Designing a minibinder against MsrB

The target is peptide methionine sulfoxide reductase MsrB, an enzyme that repairs oxidized methionine in proteins.

Target sequence: MNNDSVEELNQANDDESVHDQAMTEAEWRKELDPEQYHVLRERGTERAFTGKYWDLKDAGTYRCAACGEPLFSSETKYDSGSGWPSFYQPANTHSVKELADHSHGMIRTEVTCAKCDSHLGHVFPDGPPETGLRYCVNSASLDFEKQEEVDAE

Starting design, a helical minibinder of 94 residues: GLEQALKRLEKVLDIVEKKSKDPDVQELVKTLFRLARRIRNSDPKIAVYHMADTYMVLISLRDTLREQKNPDQKIIKEIEKLIPEFKRVHKENQ

Predicted starting complex, target first:
Amino acid sequence: MNNDSVEELNQANDDESVHDQAMTEAEWRKELDPEQYHVLRERGTERAFTGKYWDLKDAGTYRCAACGEPLFSSETKYDSGSGWPSFYQPANTHSVKELADHSHGMIRTEVTCAKCDSHLGHVFPDGPPETGLRYCVNSASLDFEKQEEVDAE
Amino acid sequence: GLEQALKRLEKVLDIVEKKSKDPDVQELVKTLFRLARRIRNSDPKIAVYHMADTYMVLISLRDTLREQKNPDQKIIKEIEKLIPEFKRVHKENQ
Repeated sequence: MNNDSVEELNQANDDESVHDQAMTEAEWRKELDPEQYHVLRERGTERAFTGKYWDLKDAGTYRCAACGEPLFSSETKYDSGSGWPSFYQPANTHSVKELADHSHGMIRTEVTCAKCDSHLGHVFPDGPPETGLRYCVNSASLDFEKQEEVDAE
Repeated sequence: GLEQALKRLEKVLDIVEKKSKDPDVQELVKTLFRLARRIRNSDPKIAVYHMADTYMVLISLRDTLREQKNPDQKIIKEIEKLIPEFKRVHKENQ
């Protein structure tokens, strides 16, 4: 019954600092729509070819749909043919974390947002020559910010 | 093994490709054929990741077919057999 008692005490003791950097799962469920919550917080995978961004070509920044952290640039996006958005490197060296993942009876490397720990997808060593890496990420984990046009009026 | 799994996959894909006019199903079938070619043509250390992709795309195909108005249960059952087979070949080749 008291599995969460330490976290409850921490919330009471660190209101401003903890809430600025970490949200509870109840807060995430309220903030995110059900598909986003399932993917970002429950490590779900969207169905191939159903997301917003697998075929998007526009220039801009892919941010974490949960916390807004910039995660990937359109400049590193490429067509992997997989049905999910694919990037050959993160926007910054510290944008993502990589964790061992044994789900589905497979051994893969999970990729999470370094700021809020939301699930993004997986990284594979079958990427293009720029890095050899393929960051295969759920569209539901991302919120695309289109780059402003240089010559707009 | 792996080659037997790939041959079974390609037989099922041929049937699905001929029976379905759904563009989403066709895109999934094309992707699975491409993955099969990548598995055969890649270094074994890389091919194992294409096997993992094949497993996940097979789940997407099964679910897409299940949601059609008149689902073909025979085809869906064939895909359901392939899913654990590709999980196994991924594990065996890791």

The site on MsrB consists mostly of loops, around T45–T50, S80–W84, H104–I107 and P125–D126, with R108, F124 and R134 supplied by strands. All effects on binding described here, like the structures behind them, are computed, not measured. Each round tests one edit against the reference, the best design so far, which at first is the starting design.

1. What does S60→W do in the binder's helix 3? Result: Predicted affinity falls. Serine rests against target R47 and hydrogen-bonds to the backbone of target A48, whereas the tryptophan variant cannot be placed reliably on the target. The large ring probably lacks room, and serine stays.

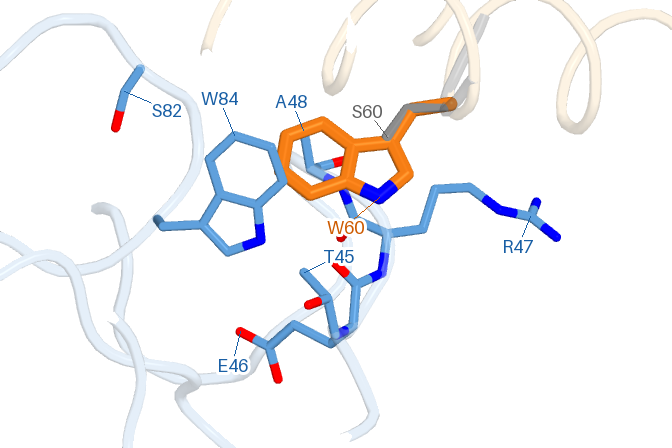
S60→W, laid onto the earlier design's pose near target R47 and A48, with the old side chain gray, the new one orange and target residues blue. Here and below, any dashes link polar atoms that lie close in one sampled model; the discussion ignores those that don't recur across predictions.

2. How does S60→Y fare at the same position? Result: Predicted affinity falls sharply. Again no trustworthy binding arrangement emerges. Tyrosine has a hydroxyl, as serine does, but carries it much farther out, and both aromatic edits suggest that space beside target R47 and A48 is tight. The reference stands.

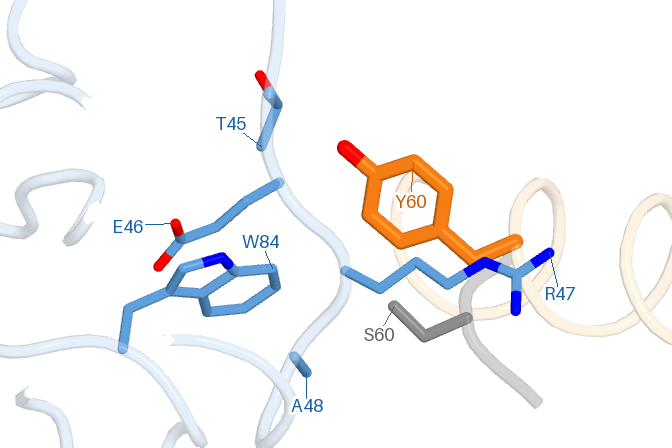
S60→Y with target T45, R47, A48 and W84.

3. What follows from Y55→M in helix 3? Result: Predicted affinity holds about level. Tyrosine lies against target H104 and M106, while methionine keeps only the M106 contact. The ring's contact with H104 therefore seems dispensable, but the edit is not kept.

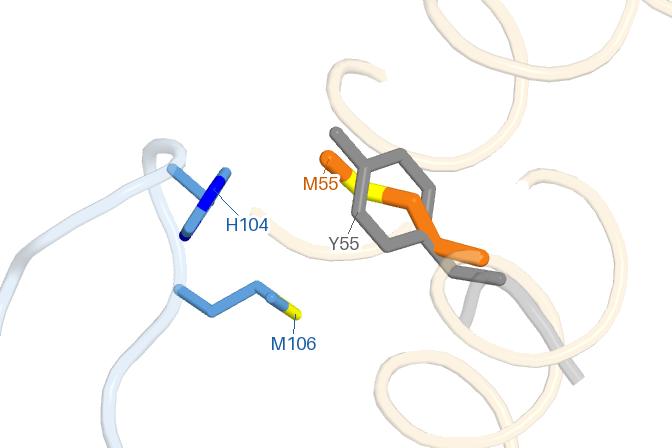
Y55→M beside target H104 and M106.

4. What is the effect of T31→S in helix 2? Result: There is little change in predicted affinity. Serine retains threonine's contact with target F49 and adds a hydrogen bond to the backbone of target G81. That bond may merely replace one with water. Threonine stays.

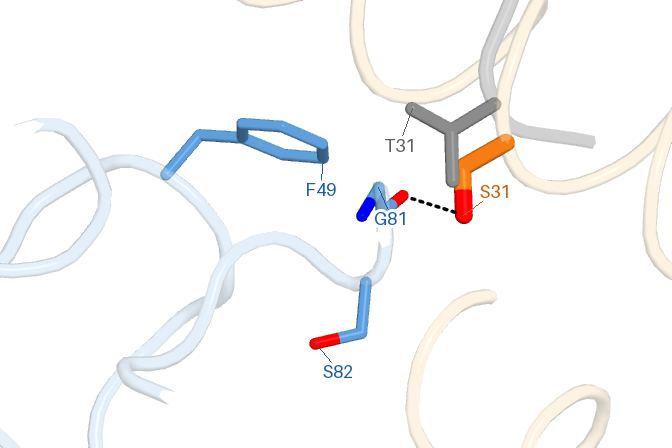
T31→S near target F49, G81 and S82.

5. How does Y55→V compare with the reference? Result: Predicted affinity rises sharply, and this variant becomes the reference. Like methionine, valine keeps target M106 and gives up target H104, so losing that contact cannot alone explain the gain. Elsewhere, binder A52 now meets target R108, and binder M56 reaches target W84 and M106. The short side chain probably lets helix 3 settle more snugly.

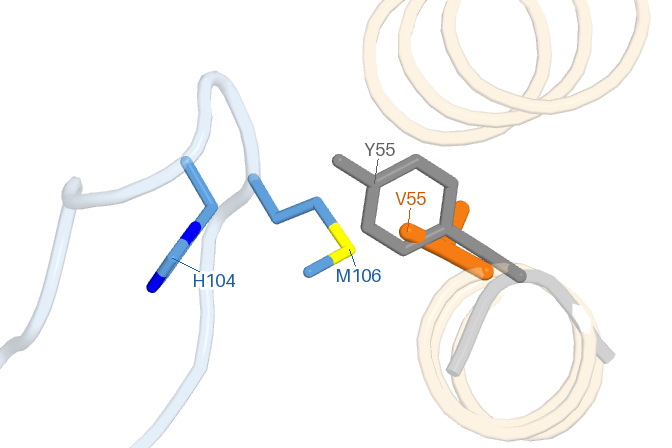
Y55→V with target H104 and M106.

6. What happens with R34→L in helix 2? Result: Predicted affinity falls. Arginine hydrogen-bonds to the backbone of target G81, but leucine, shorter and nonpolar, finds no lasting partner. The missing bond is the likely cost, and arginine is retained.

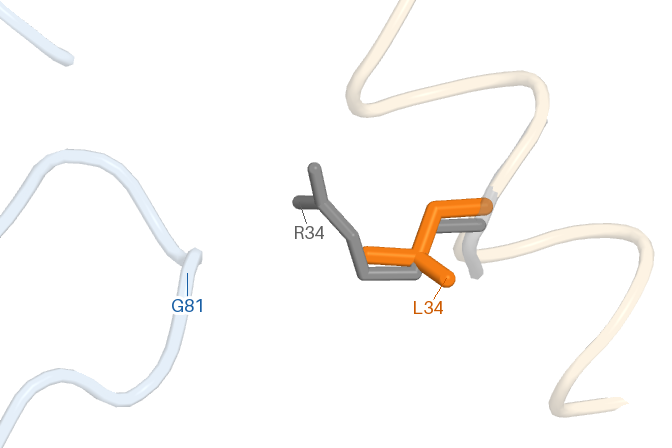
R34→L near target G81.

7. What does K87→N do in helix 4? Result: The edit brings a fall in predicted affinity and is dropped. Lysine lies along target H104, whereas asparagine bonds to that residue's backbone and touches target G105. Binder M56 also gains contact with H104. These additions do not explain the fall, though lysine's long chain may offer packing that asparagine cannot.

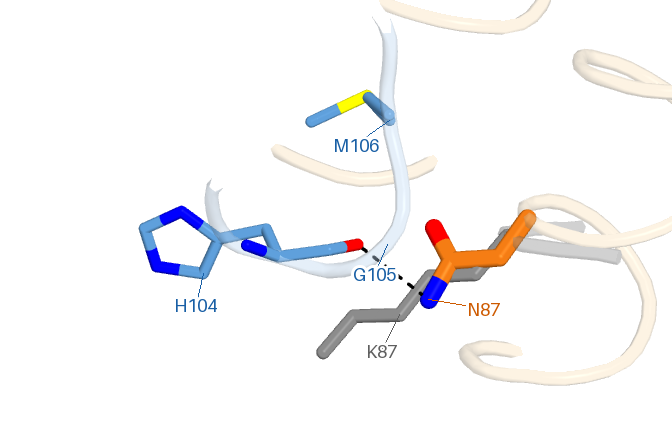
K87→N beside target H104, G105 and M106.

8. How does Q94→L fare at the binder's C-terminus? Result: Predicted affinity is essentially unchanged. Both side chains lean on target I107. Leucine is the closer chemical match, but a chain end may be too mobile to profit from it. Glutamine remains.

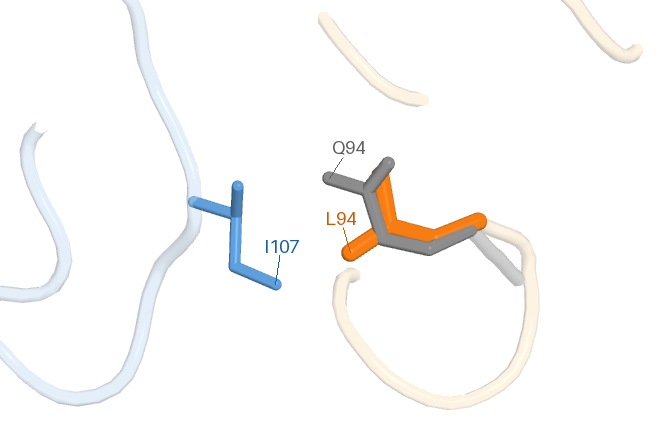
Q94→L next to target I107.

9. What comes of D53→E in helix 3? Result: Predicted affinity falls, so aspartate stays. Both acids form a salt bridge with target R134. Glutamate also meets target W84 and avoids aspartate's closeness to the negative charge of target D126. These changes look helpful and leave the outcome unexplained, unless the shorter acid makes the bridge with less strain.

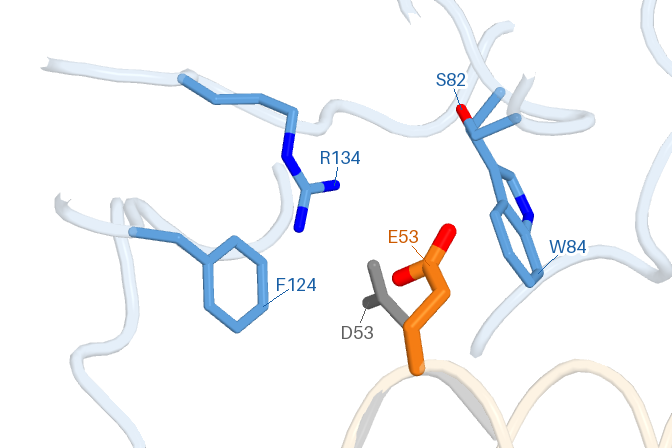
D53→E among target W84, F124 and R134.

10. What is the effect of D24→L in helix 2? Result: Predicted affinity rises, making this the new reference. Aspartate has no consistent target contact, while leucine grazes target A48, F49 and T50. A nonpolar group probably suits the edge of this hydrophobic patch better than a charge does. The gain comes even though binder M56 loses contact with target W84.

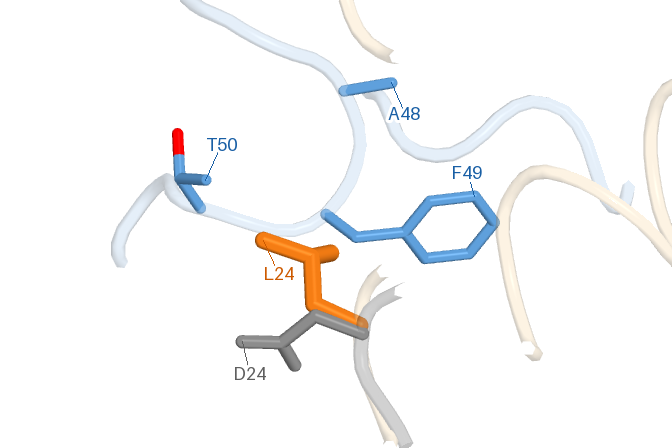
D24→L near target A48, F49 and T50.

11. What does R38→Q change in helix 2? Result: Predicted affinity stays about the same. In the reference, arginine only brushes target S80, and glutamine makes no persistent contact. Binder A52 also parts from target R108. Neither contact appears essential, and the edit is set aside.

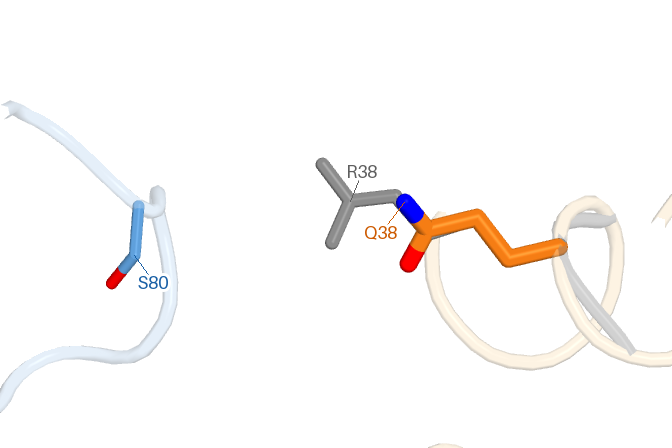
R38→Q near target S80.

12. How does the design respond to M56→Y in helix 3? Result: Predicted affinity falls steeply. Methionine sits against target T45 and M106. Tyrosine keeps both and adds target W84 and R108, hydrogen-bonding to the latter, while binder A52 loses its R108 contact. The extra contacts alone do not account for the fall, but a rigid ring may crowd a space that flexible methionine fits. Methionine is kept.

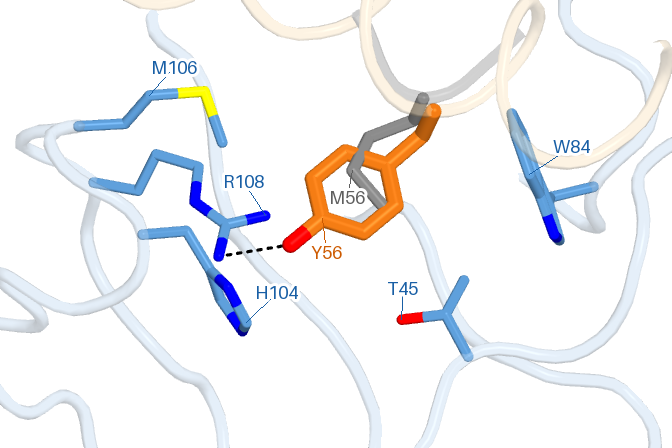
M56→Y among target T45, W84, M106 and R108.

13. What follows from L24→K in helix 2? Result: There is a large fall in predicted affinity, and leucine stays. Its light contacts with target A48, F49 and T50 vanish with lysine. Since aspartate also ranks below leucine, this position seems to prefer a nonpolar side chain to either charge, although such faint contacts hardly explain the size of the effect.

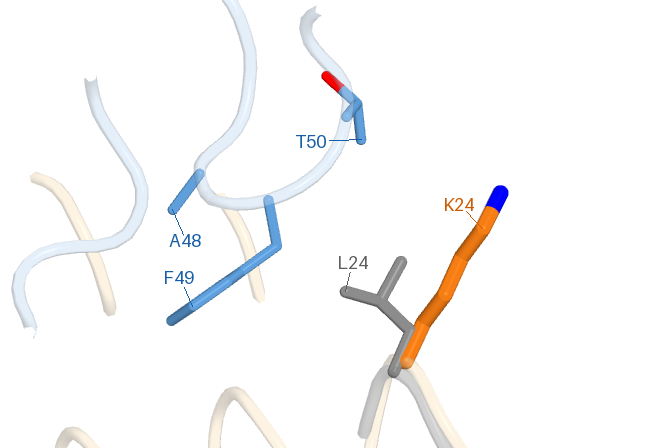
L24→K with target A48, F49 and T50.

14. What happens with A52→N in helix 3? Result: Predicted affinity barely moves. Alanine touches target R108; asparagine does too, adding a hydrogen bond to it and contact with target F124. Meanwhile, binder M56 trades target M106 for W84, and binder H90 loses a hydrogen bond to the backbone of target I107. Gains and losses may cancel, and alanine remains.

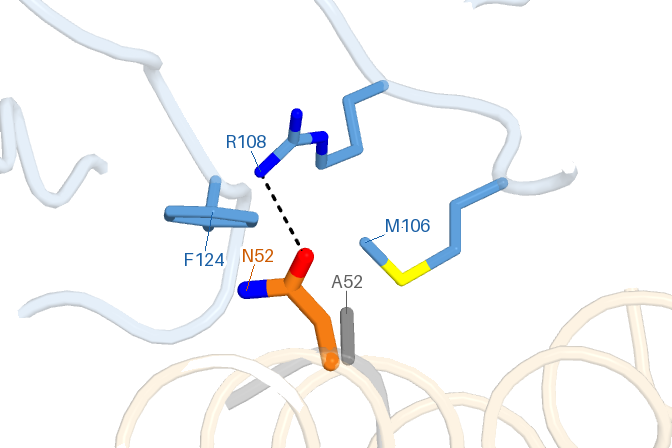
A52→N beside target M106, R108 and F124.

15. How does K91→L fare in helix 4? Result: Predicted affinity rises, and the edit joins the reference. Lysine only skims target G105, whereas leucine nestles against target G105, M106 and I107. Covering this largely nonpolar stretch of loop is the likely benefit.

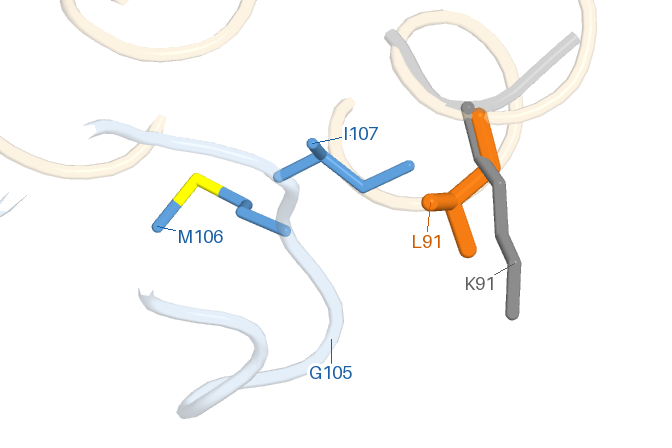
K91→L with target G105, M106 and I107.

16. What does the charge reversal E27→K do in helix 2? Result: Predicted affinity holds steady. Both residues lie against target F49, and lysine also reaches target W54. The carbon portion of the side chain probably matters more here than its charge. The reference keeps glutamate.

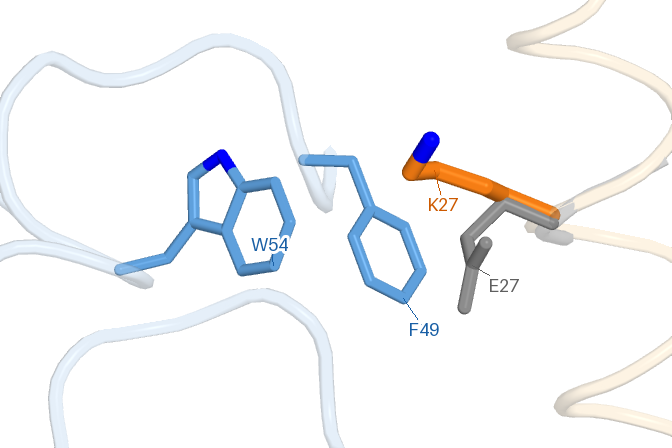
E27→K near target F49 and W54.

17. What comes of V57→Y in helix 3? Result: The edit leaves predicted affinity about where it is. Valine contacts target W84. Tyrosine adds target A48 and F49, plus hydrogen bonds to target S82 and the backbone of target G83, and binder L24 settles onto F49. However, binder T31, I46 and S60 lose their packing against target F49, D126 and R47, respectively. The exchanges may offset each other, and valine stays.

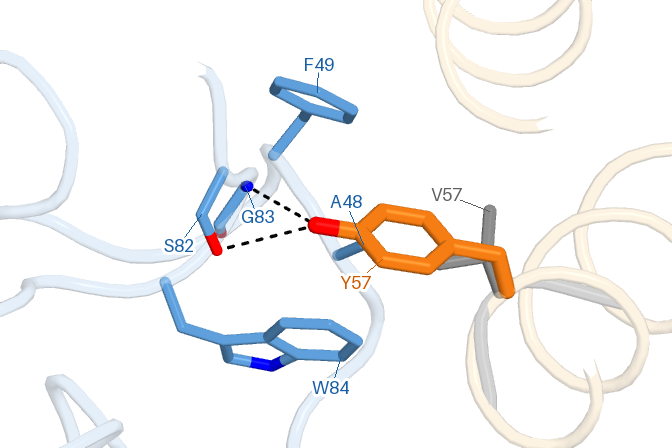
V57→Y among target A48, F49, S82, G83 and W84.

The best design overall is the reference from round 15, carrying D24→L/Y55→V/K91→L. Its predicted affinity is far above that of the start, and its interface is modelled with confidence.

Final sequence: GLEQALKRLEKVLDIVEKKSKDPLVQELVKTLFRLARRIRNSDPKIAVYHMADTVMVLISLRDTLREQKNPDQKIIKEIEKLIPEFKRVHLENQ

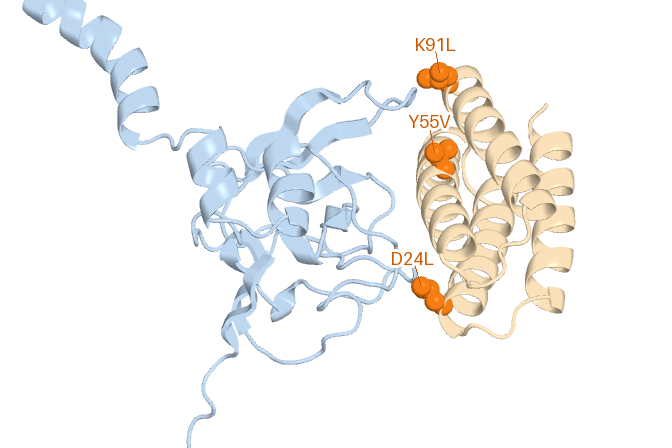
The whole final complex, with the target pale blue, the binder pale orange and the side chains of D24→L/Y55→V/K91→L as orange spheres.

What does MsrB want from a binder? Along helix 3, the predictions favor compact or flexible side chains: valine at 55 against target M106, methionine at 56 among target T45, W84 and M106, and small serine at 60 beside target R47 and A48. On the flanking helices they favor leucine, at 24 near target F49 and at 91 against target G105–I107.

Among charged residues, the predictions prefer binder D53 for the salt bridge to target R134, binder R34 for the bond to the backbone of target G81, and binder K87 alongside target H104. The model also places binder Y49 on target F124 and P125 and pairs binder E67 with target R47, though no round tests either. Binder positions 27, 31, 38, 52, 57 and 94 each tolerate the one replacement tried.

The predictions argue against aromatic rings at binder positions 56 and 60, a charge at 24, a longer acid at 53, leucine at 34 and asparagine at 87. On this surface, they appear to reward a side chain that fits alongside its neighbours more than one that simply adds contacts or hydrogen bonds.